Client: My starting design is a nanobody against a methyltransferase from Cytophagia. How does it sit?

Target: MALKIISTSDGSHSIYNDEIHETYHSVHGSINESNHVYINSGLKYFLDQEKKKKVAVLEIGFGTGLNFLLLNNYINKTEQKVYYYTIEPYPLPEEILKKLNHVSILGNKTKDIFKTIHKSEEKNIRIGENIIFKKSRVCLEEISLEKNSFDIIFFDAFAPSKQPDIWSLQNLSKVYGSMKKNGVLVTYCSSSKFKKSLTDIGYDIEVLSGPIGKKEMVRATKR

Nanobody: QVQLQESGGGLVQAGGSLRLSCAASGNLSSFDVVGWYRQAPGKERELVASIWFPGWTDYADSVKGRFTISRDNAKNTVYLQMNSLKPEDTAVYYCAAQSEGSDNVDFKDLSSVSYWGQGTQVTVSS

Structure prediction before any mutation:
């Protein structure tokens, strides 16, 4: 079997892919990593900087859907409206999804949302009052992205050593073009090659303290 | 009280191109989605293309690769560029918009549409 449920250091589950020897989330804490990198350093940071009622998020690598579940929990406490577009060419099988403890940790009230976001493909759906969600199976290399569309990028693909093509200059340039002025990209990845690619494209980068178990993460702004 | 006004329809030979425009009387930002429907004689009205507030687009399978939806937010105008036109593209084309906050976000569902334009005829001759 290629996919295995594993426990991480914060008690939340992740998934190990035996064929590529990679995890979907940090072994040092799935929820801790998602909160630190994507929610706190990305979403909350952007909302603190900008007075926008409507915010567009592009996610590269839907995976288990954990970033979305955490975003939804935060957004439900606000008046913000979010348009969430996520790209996942390789959705997880239902049998593996049923074994994840993310719903039980985040509260059983997220159960229907979790099922809905994993079942939905290529459709615009409403999640609660504040979120319009779309998940696409078209890979980043092939997907068409409108220019100046997204405020926040969650770049959460497998590590460059495992999936180098997703992190290509061409893909990073496509994402840059899709970002609005003052938009932010956040990612766990802080490799020297990646940071150079972002700088060469024109991002204004910040190297931030990483989540538990990692030294660094990156936030990149389109000025 | 929102008004949508289409223009750019007409007669064109197969293989030709047309560009439709839809001018809105208000800000496009007041809509979750704006798009184009079409209705051929004897057929049901169907969604052709849509552009959502952030900028992502959706297309009917029958027009993918040939039609492109775009917008100019400063002009409150949405466009449909129609290339490689076929006789089966002959229809009345309607601009349609869904108000922000609508409960039904399935824009393929006619009941999800808040505002309709008057329609513009496109005729593709053999």
């Amino acid at each position: 079997m290629a996919l295995k449920i594993i426990s991480t250091s914060d008690g939340s589950h992740s998934i190990y892919n035996d064929e590529i020897h990679e995890t979907y989330h940090s072994v040092h804490g799935s929820i801790n990593e998602s909160n630190h990198v994507y929610i706190n350093s990305g979403l909350k940071y952007f909302l603190d900087q900008e007075k926008k009622k409507k915010v567009a998020v592009l996610e590269i690598g839907f995976g288990t859907g954990l970033n979305f579940l955490l975003l939804n929990n935060y957004i439900n406490k606000t008046e913000q409206k979010v348009y969430y577009y996520t790209i996942e060419p390789y959705p997880l099988p239902e049998e593996i999804l049923k074994k994840l403890n993310h719903v039980s940790i985040l509260g059983n009230k997220t159960k229907d949302i979790f099922k809905t976001i994993h079942k939905s493909e290529e459709k615009n759906i409403r999640i609660g009052e504040n979120i319009i969600f779309k998940k696409s199976r078209v890979c980043l290399e092939e997907i068409s992205l409108e220019k100046n569309s997204f405020d926040i990028i969650f770049f959460d693909a497998f590590a460059p050593s495992k999936q180098p093509d997703i992190w290509s200059l061409q893909n990073l340039s496509k994402v840059y073009g899709s970002m609005k002025k003052n938009g932010v990209l956040v990612t766990y990845c802080s490799s020297s090659k990646f940071k150079k690619s972002l700088t060469d494209i024109g991002y204004d980068i910040e190297v931030l303290s990483g989540p538990i178990g990692k030294k660094e993460m990156v936030r990149a702004t389109k000025r | 009280q929102v008004q949508l006004q289409e223009s750019g329809g007409g007669l064109v030979q197969a293989g030709g191109s047309l560009r439709l425009s839809c001018a809105a009387s208000g800000n496009l930002s007041s809509f979750d989605v704006v798009g184009w429907y079409r209705q051929a004689p004897g057929k049901e009205r169907e969604l052709v293309a849509s552009i959502w507030f952030p900028g992502w687009t959706d297309y009917a399978d029958s027009v993918k690769g040939r039609f492109t939806i775009s917008r100019d937010n400063a002009k409150n105008t949405v466009y449909l560029q129609m290339n490689s036109l076929k006789p089966e593209d002959t229809a009345v084309y309607y601009c349609a918009a869904q108000s922000e906050g609508s409960d039904n976000v399935d824009f393929k569902d006619l009941s999800s549409v808040s505002y309709w334009g008057q329609g513009t005829q496109v005729t593709v001759s053999s």

Consultant: All structures and binding changes here come from computation, not experiment. Numbering runs sequentially along each chain. The nanobody lies across the target's strands. In CDR2, W52, F53, P54 and W56 cover a patch including target A56, Y83, Y85, I132 and F150. Around it, binder D32, D58 and E100 form salt bridges with the target's basic side chains.

Client: What happens in the first trial, P54→N with S102→A?

Consultant: Binder P54 rests on target A56 and Y83, and its backbone hydrogen-bonds to S149. The S102 backbone bonds to target R126. The pair comes out far behind in the prediction, with no reliable pose. Polar asparagine may suit proline's nonpolar contacts poorly, though neither edit is isolated.

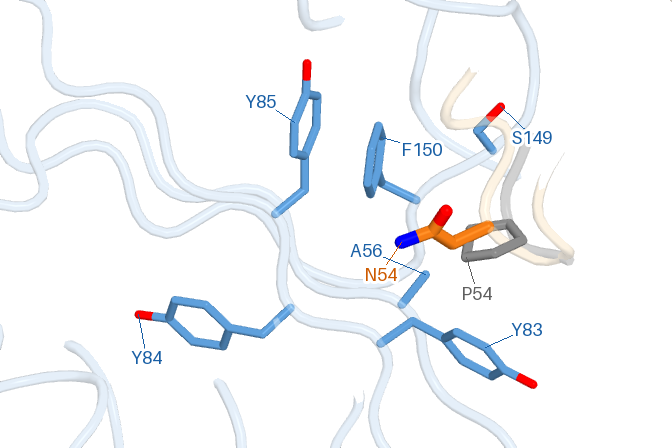
P54→N laid onto the earlier pose, with the old side chain gray, the new orange, and target residues including A56, Y83 and S149 blue. Throughout, dashed lines are the polar contacts of just the one model drawn; the description keeps to bonds found in a majority of the models.

Client: And S30→D with D32→N, in CDR1?

Consultant: S30 has no lasting contact. D32 pairs with target K81 and R126, hydrogen-bonds to Y83 and touches I132. These edits are expected to enhance affinity, and this becomes the current lead. N32 loses the salt bridges but keeps the rest, while binder E100 gains a backbone bond to target R126. Charge at 32 therefore seems dispensable.

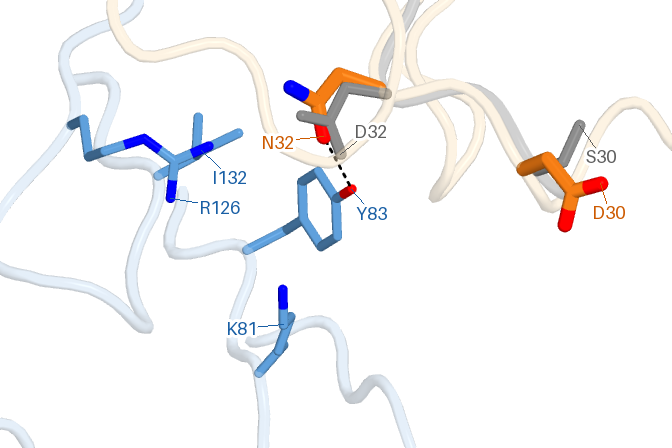
D32→N and S30→D, with target K81, Y83, R126 and I132.

Client: What about P54→V, G55→E and D58→P?

Consultant: P54 sits on target A56 and Y83, G55 grazes E146 and S149, and D58 bonds to N124 and K134. The prediction puts this far behind. V54 still packs, but P58 loses aspartate's bonds, and binder N32 and W56 release target Y83 and Y85 respectively. Those losses probably outweigh the new packing by binder F53.

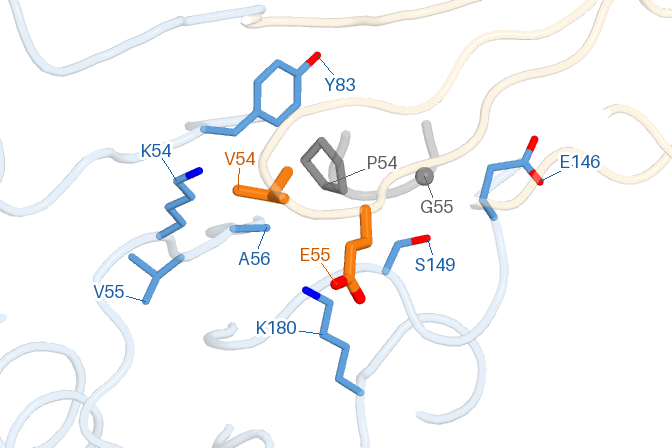
P54→V and G55→E, with target A56, Y83, S149 and K180.

Client: How do F53→G and T57→P fare?

Consultant: F53 lies against target K54 and Y83, and T57 against E146. The edits are expected to reduce affinity sharply. G53 only skims Y83, and P57 skims E146. Removing the ring likely leaves a gap, and proline may strain the loop.

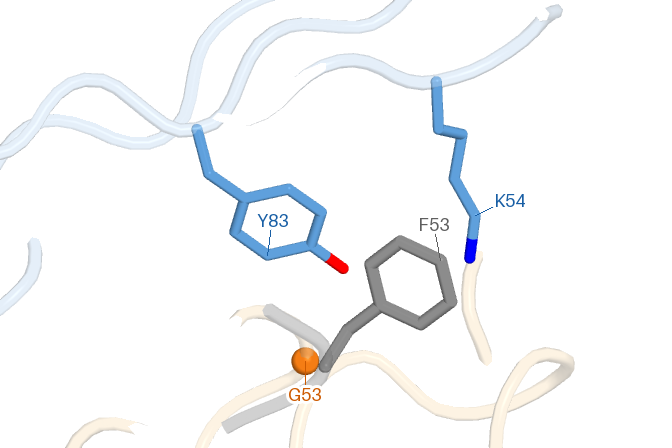
F53→G beside target K54 and Y83.

Client: What of N32→D with E100→D?

Consultant: N32 meets target Y83 and I132, while E100 pairs with target K54 and makes a backbone bond to R126. This comes out behind in the prediction. D32 regains its salt bridges, and D100 pairs with target K54 and K81 but loses R126. Extra salt bridges need not help, perhaps because charges must shed water to form them.

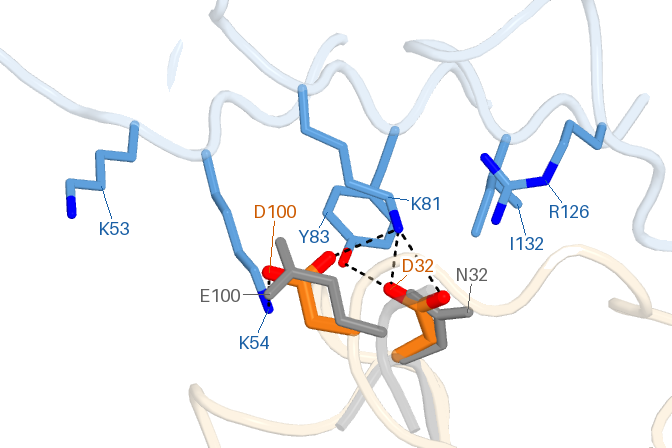
E100→D and N32→D, with target K54, K81, Y83 and R126.

Client: And V34→I with W56→F?

Consultant: V34 makes no regular contact. W56 packs against target Y83, Y85, K134 and F150 and hydrogen-bonds to N124. Predicted affinity is about unchanged, so the current lead stays. F56 keeps the aromatic neighbours, although neither it nor binder D58 now bonds to N124. Aromatic packing may be what matters most here.

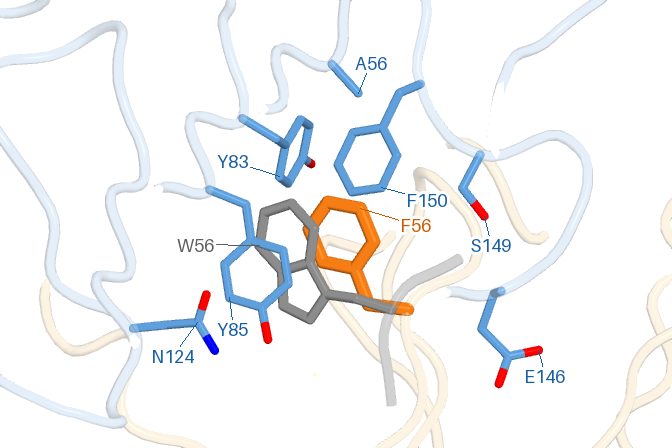
W56→F among target Y83, Y85, N124 and F150.

Client: What do D58→Q, E100→W and V105→N do?

Consultant: D58 and E100 pair with target K134 and K54, and V105 touches I125, R126 and I132. The trial falls far behind in the prediction, without a dependable pose. Losing both charges and a hydrophobic contact is a plausible cause.

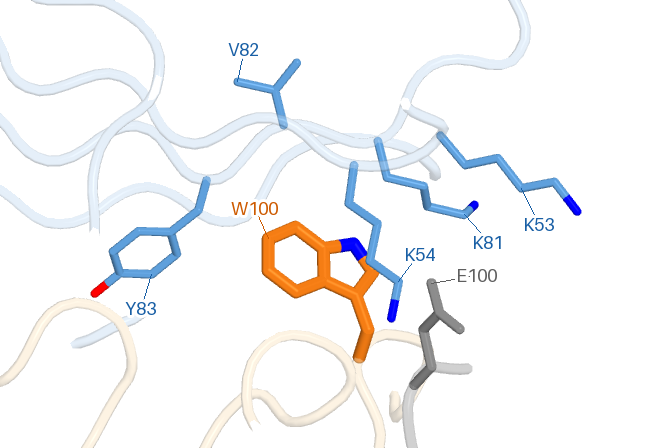
E100→W with target K54, K81 and Y83.

Client: How about N32→W, P54→L and E100→D?

Consultant: N32 and P54 both contact target Y83, and E100 holds target K54 and R126. A large reduction in affinity is expected. No pose is trustworthy, so crowding around Y83 by the bulkier side chains is only a guess.

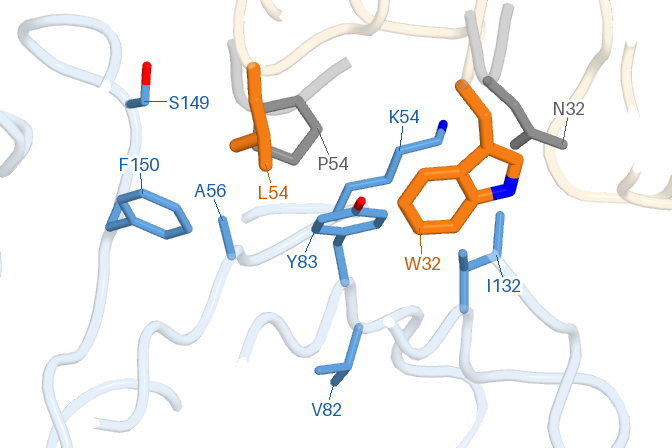
P54→L and N32→W, with target A56, Y83 and I132.

Client: And T57→R with D58→E?

Consultant: T57 touches target E146, and D58 bonds to N124 and K134. The prediction is about level, and the edits are not kept. R57 forms a salt bridge with E146 and E58 keeps the one with K134, but the bonds to N124 go, as does binder W56's packing against K134. Gains and losses may cancel.

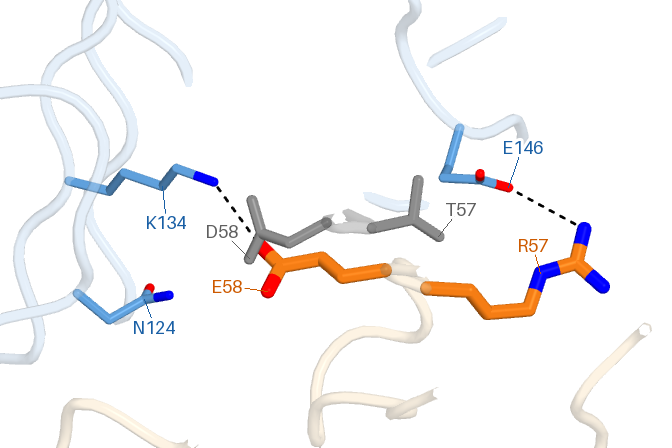
D58→E and T57→R, with target N124, K134 and E146.

Client: What follows from E100→P, D103→S and V105→A, in CDR3?

Consultant: E100 pairs with target K54, D103 brushes R126, and V105 covers I125, R126 and I132. This is expected to reduce affinity greatly, and the nanobody's placement becomes uncertain. The loop probably suffers from losing both charge and nonpolar surface.

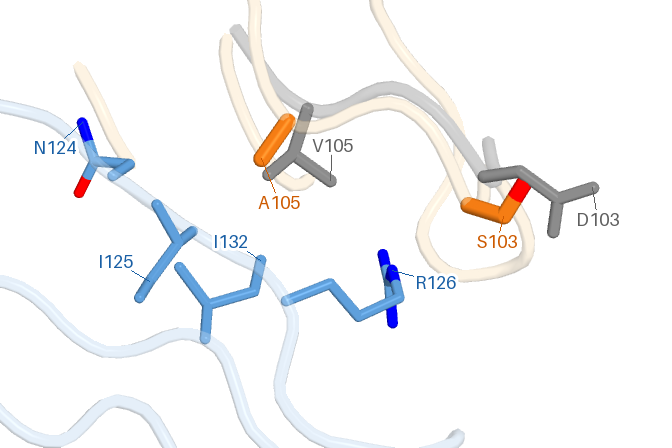
V105→A and D103→S, with target I125, R126 and I132.

Client: What about T57→R with E100→Y?

Consultant: T57 rests on target E146, while E100 engages target K54 and R126. The pair lands behind in the prediction. R57 again pairs with E146. Y100 packs against target K54, K81 and Y83 and bonds to the N130 backbone, but has no salt bridge. That suggests added packing cannot replace an acid here.

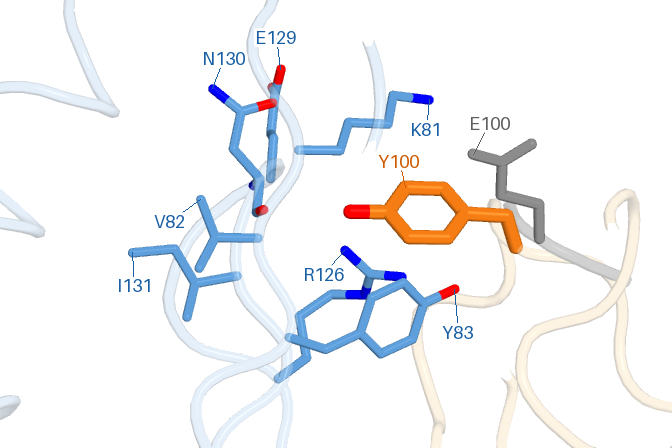
E100→Y with target K81, Y83, R126 and N130.

Client: And E100→D with V105→I?

Consultant: E100 has those same partners, and V105 lies on target I125, R126 and I132. This comes out ahead in the prediction and becomes the current lead. D100 keeps the salt bridge to target K54 and adds a backbone bond to K81, while I105 covers N124, I125 and R126. Binder N32 and T57 gain bonds to target K81 and K134. The larger hydrophobic side chain may fit better, but neither edit can claim the credit alone.

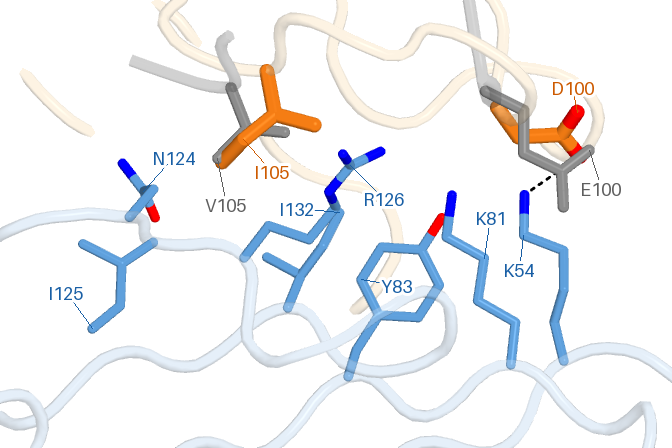
V105→I and E100→D, with target K54, K81, I125 and R126.

Client: How do P54→G, D103→E and K108→T fare?

Consultant: In the current lead, P54 contacts target A56, Y83, S149 and F150, D103 has a salt bridge and backbone bond to R126, and K108 has no stable partner. The edits are expected to enhance affinity, and all carry forward. G54 and E103 make only glancing contact, and T108 nothing lasting. Binder N32, I51 and W56 gain packing against target Y83, E146 and F150 respectively. Glycine may let its neighbours settle closer, though the contacts explain little.

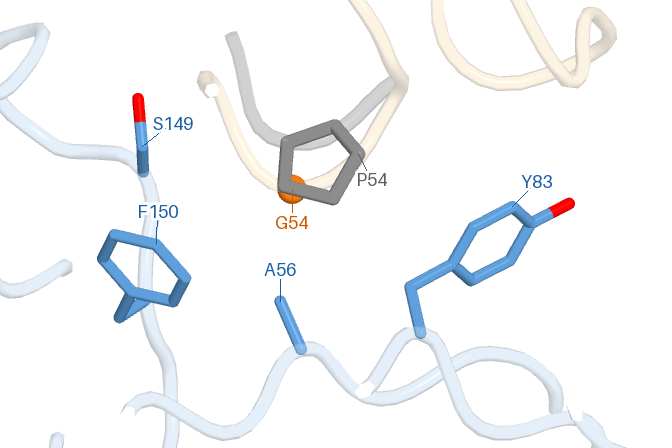
P54→G with target A56, Y83, S149 and F150.

Client: What of F31→S, G54→Y and D58→N?

Consultant: The F31 backbone bonds to target K54, G54 lies lightly by A56 and Y83, and D58 holds N124 and K134. The variant comes out far behind in the prediction, with no convincing pose. Tyrosine may not fit, and asparagine cannot keep the salt bridge.

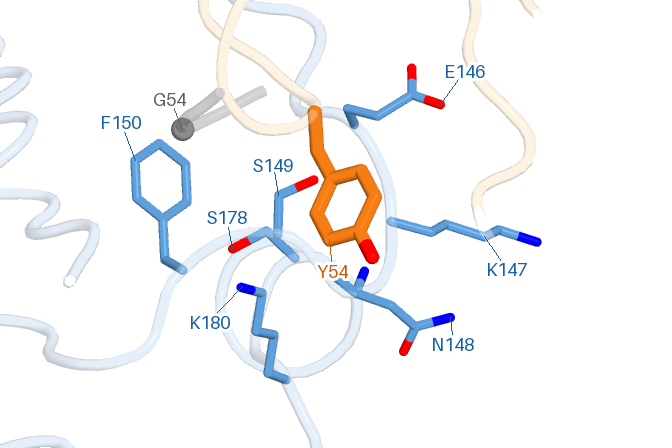
G54→Y laid onto the earlier pose, with target S149, F150 and K180.

Client: And F53→Y with E103→Y?

Consultant: F53 packs against target K54, A56 and Y83, while E103 hardly reaches R126. These edits are expected to reduce affinity steeply, and the pose is unresolved. A hydroxyl at 53 might be costly to bury, but the edit at 103 could equally be responsible.

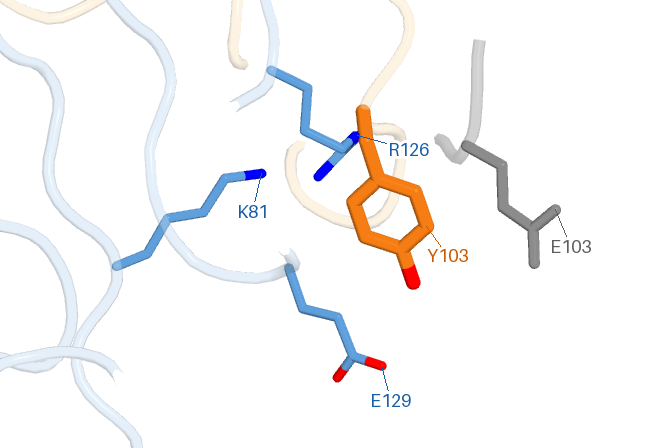
E103→Y laid onto the earlier pose, with target K81, R126 and E129.

Client: What about F53→N, G54→K and S102→D?

Consultant: F53 covers target K54, A56 and Y83, G54 grazes that patch, and the S102 backbone bonds to target R126. The prediction places this far behind. The nanobody sits differently, with N53 and D102 disengaged. The binder's new K54 touches target A56 and Y83 but lies near K180, so repulsion may compound the loss of the ring.

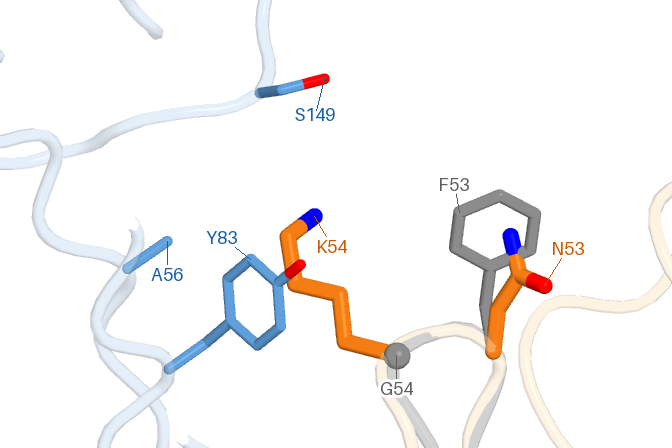
G54→K and F53→N, with the old binder laid onto the new pose beside target A56, Y83 and S149.

Client: And G54→P, D100→P and I105→S?

Consultant: G54 skims target A56 and Y83, D100 bonds to target K54 and K81, and I105 covers I125, R126 and I132. Predicted affinity is much reduced, and no clear pose emerges. Earlier leads accommodated P54, so the lost acid and hydrophobic side chain in CDR3 are the likelier causes.

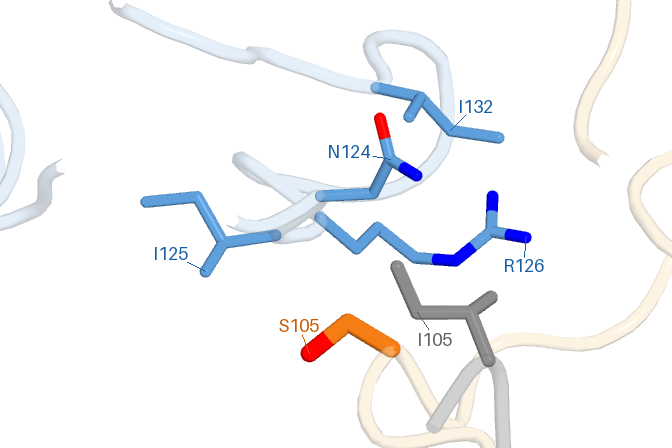
I105→S with target N124, I125, R126 and I132.

Client: Which design is best overall?

Consultant: The one carrying S30→D, D32→N, P54→G, E100→D, D103→E, V105→I and K108→T. It comes out far ahead of the start in the prediction, with a confidently modelled interface.

Its sequence: QVQLQESGGGLVQAGGSLRLSCAASGNLSDFNVVGWYRQAPGKERELVASIWFGGWTDYADSVKGRFTISRDNAKNTVYLQMNSLKPEDTAVYYCAAQSDGSENIDFTDLSSVSYWGQGTQVTVSS

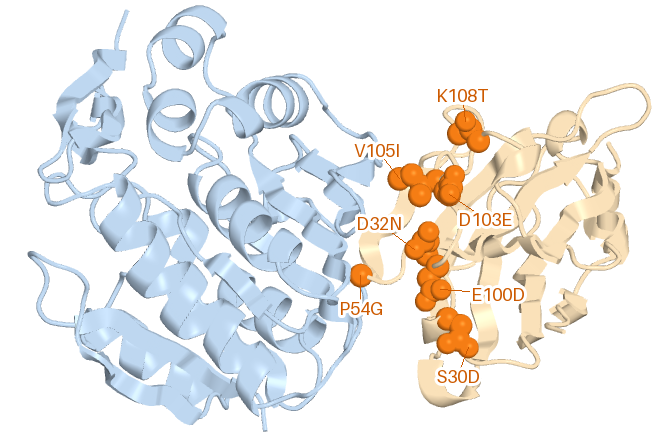
The final complex, with the target pale blue, the binder pale orange and side chains that differ from the start as orange spheres.

Client: So what does this target want from a binder?

Consultant: The predictions favor an aromatic core, with binder W52 on target N124 and I132, F53 on target K54, A56 and Y83, and W56, or perhaps phenylalanine, on Y83, Y85 and F150. Around it they favor neutral N32 bonding to target K81 and Y83, acids at 58 and 100 facing target K134 and K54, glycine at binder position 54, and isoleucine at 105 against target I125, R126 and I132.

They disfavor replacing F53, putting bulky side chains at 54, removing the acids at 58 or 100, and making 105 small or polar. Since the edits always come in groups, each preference is an inference.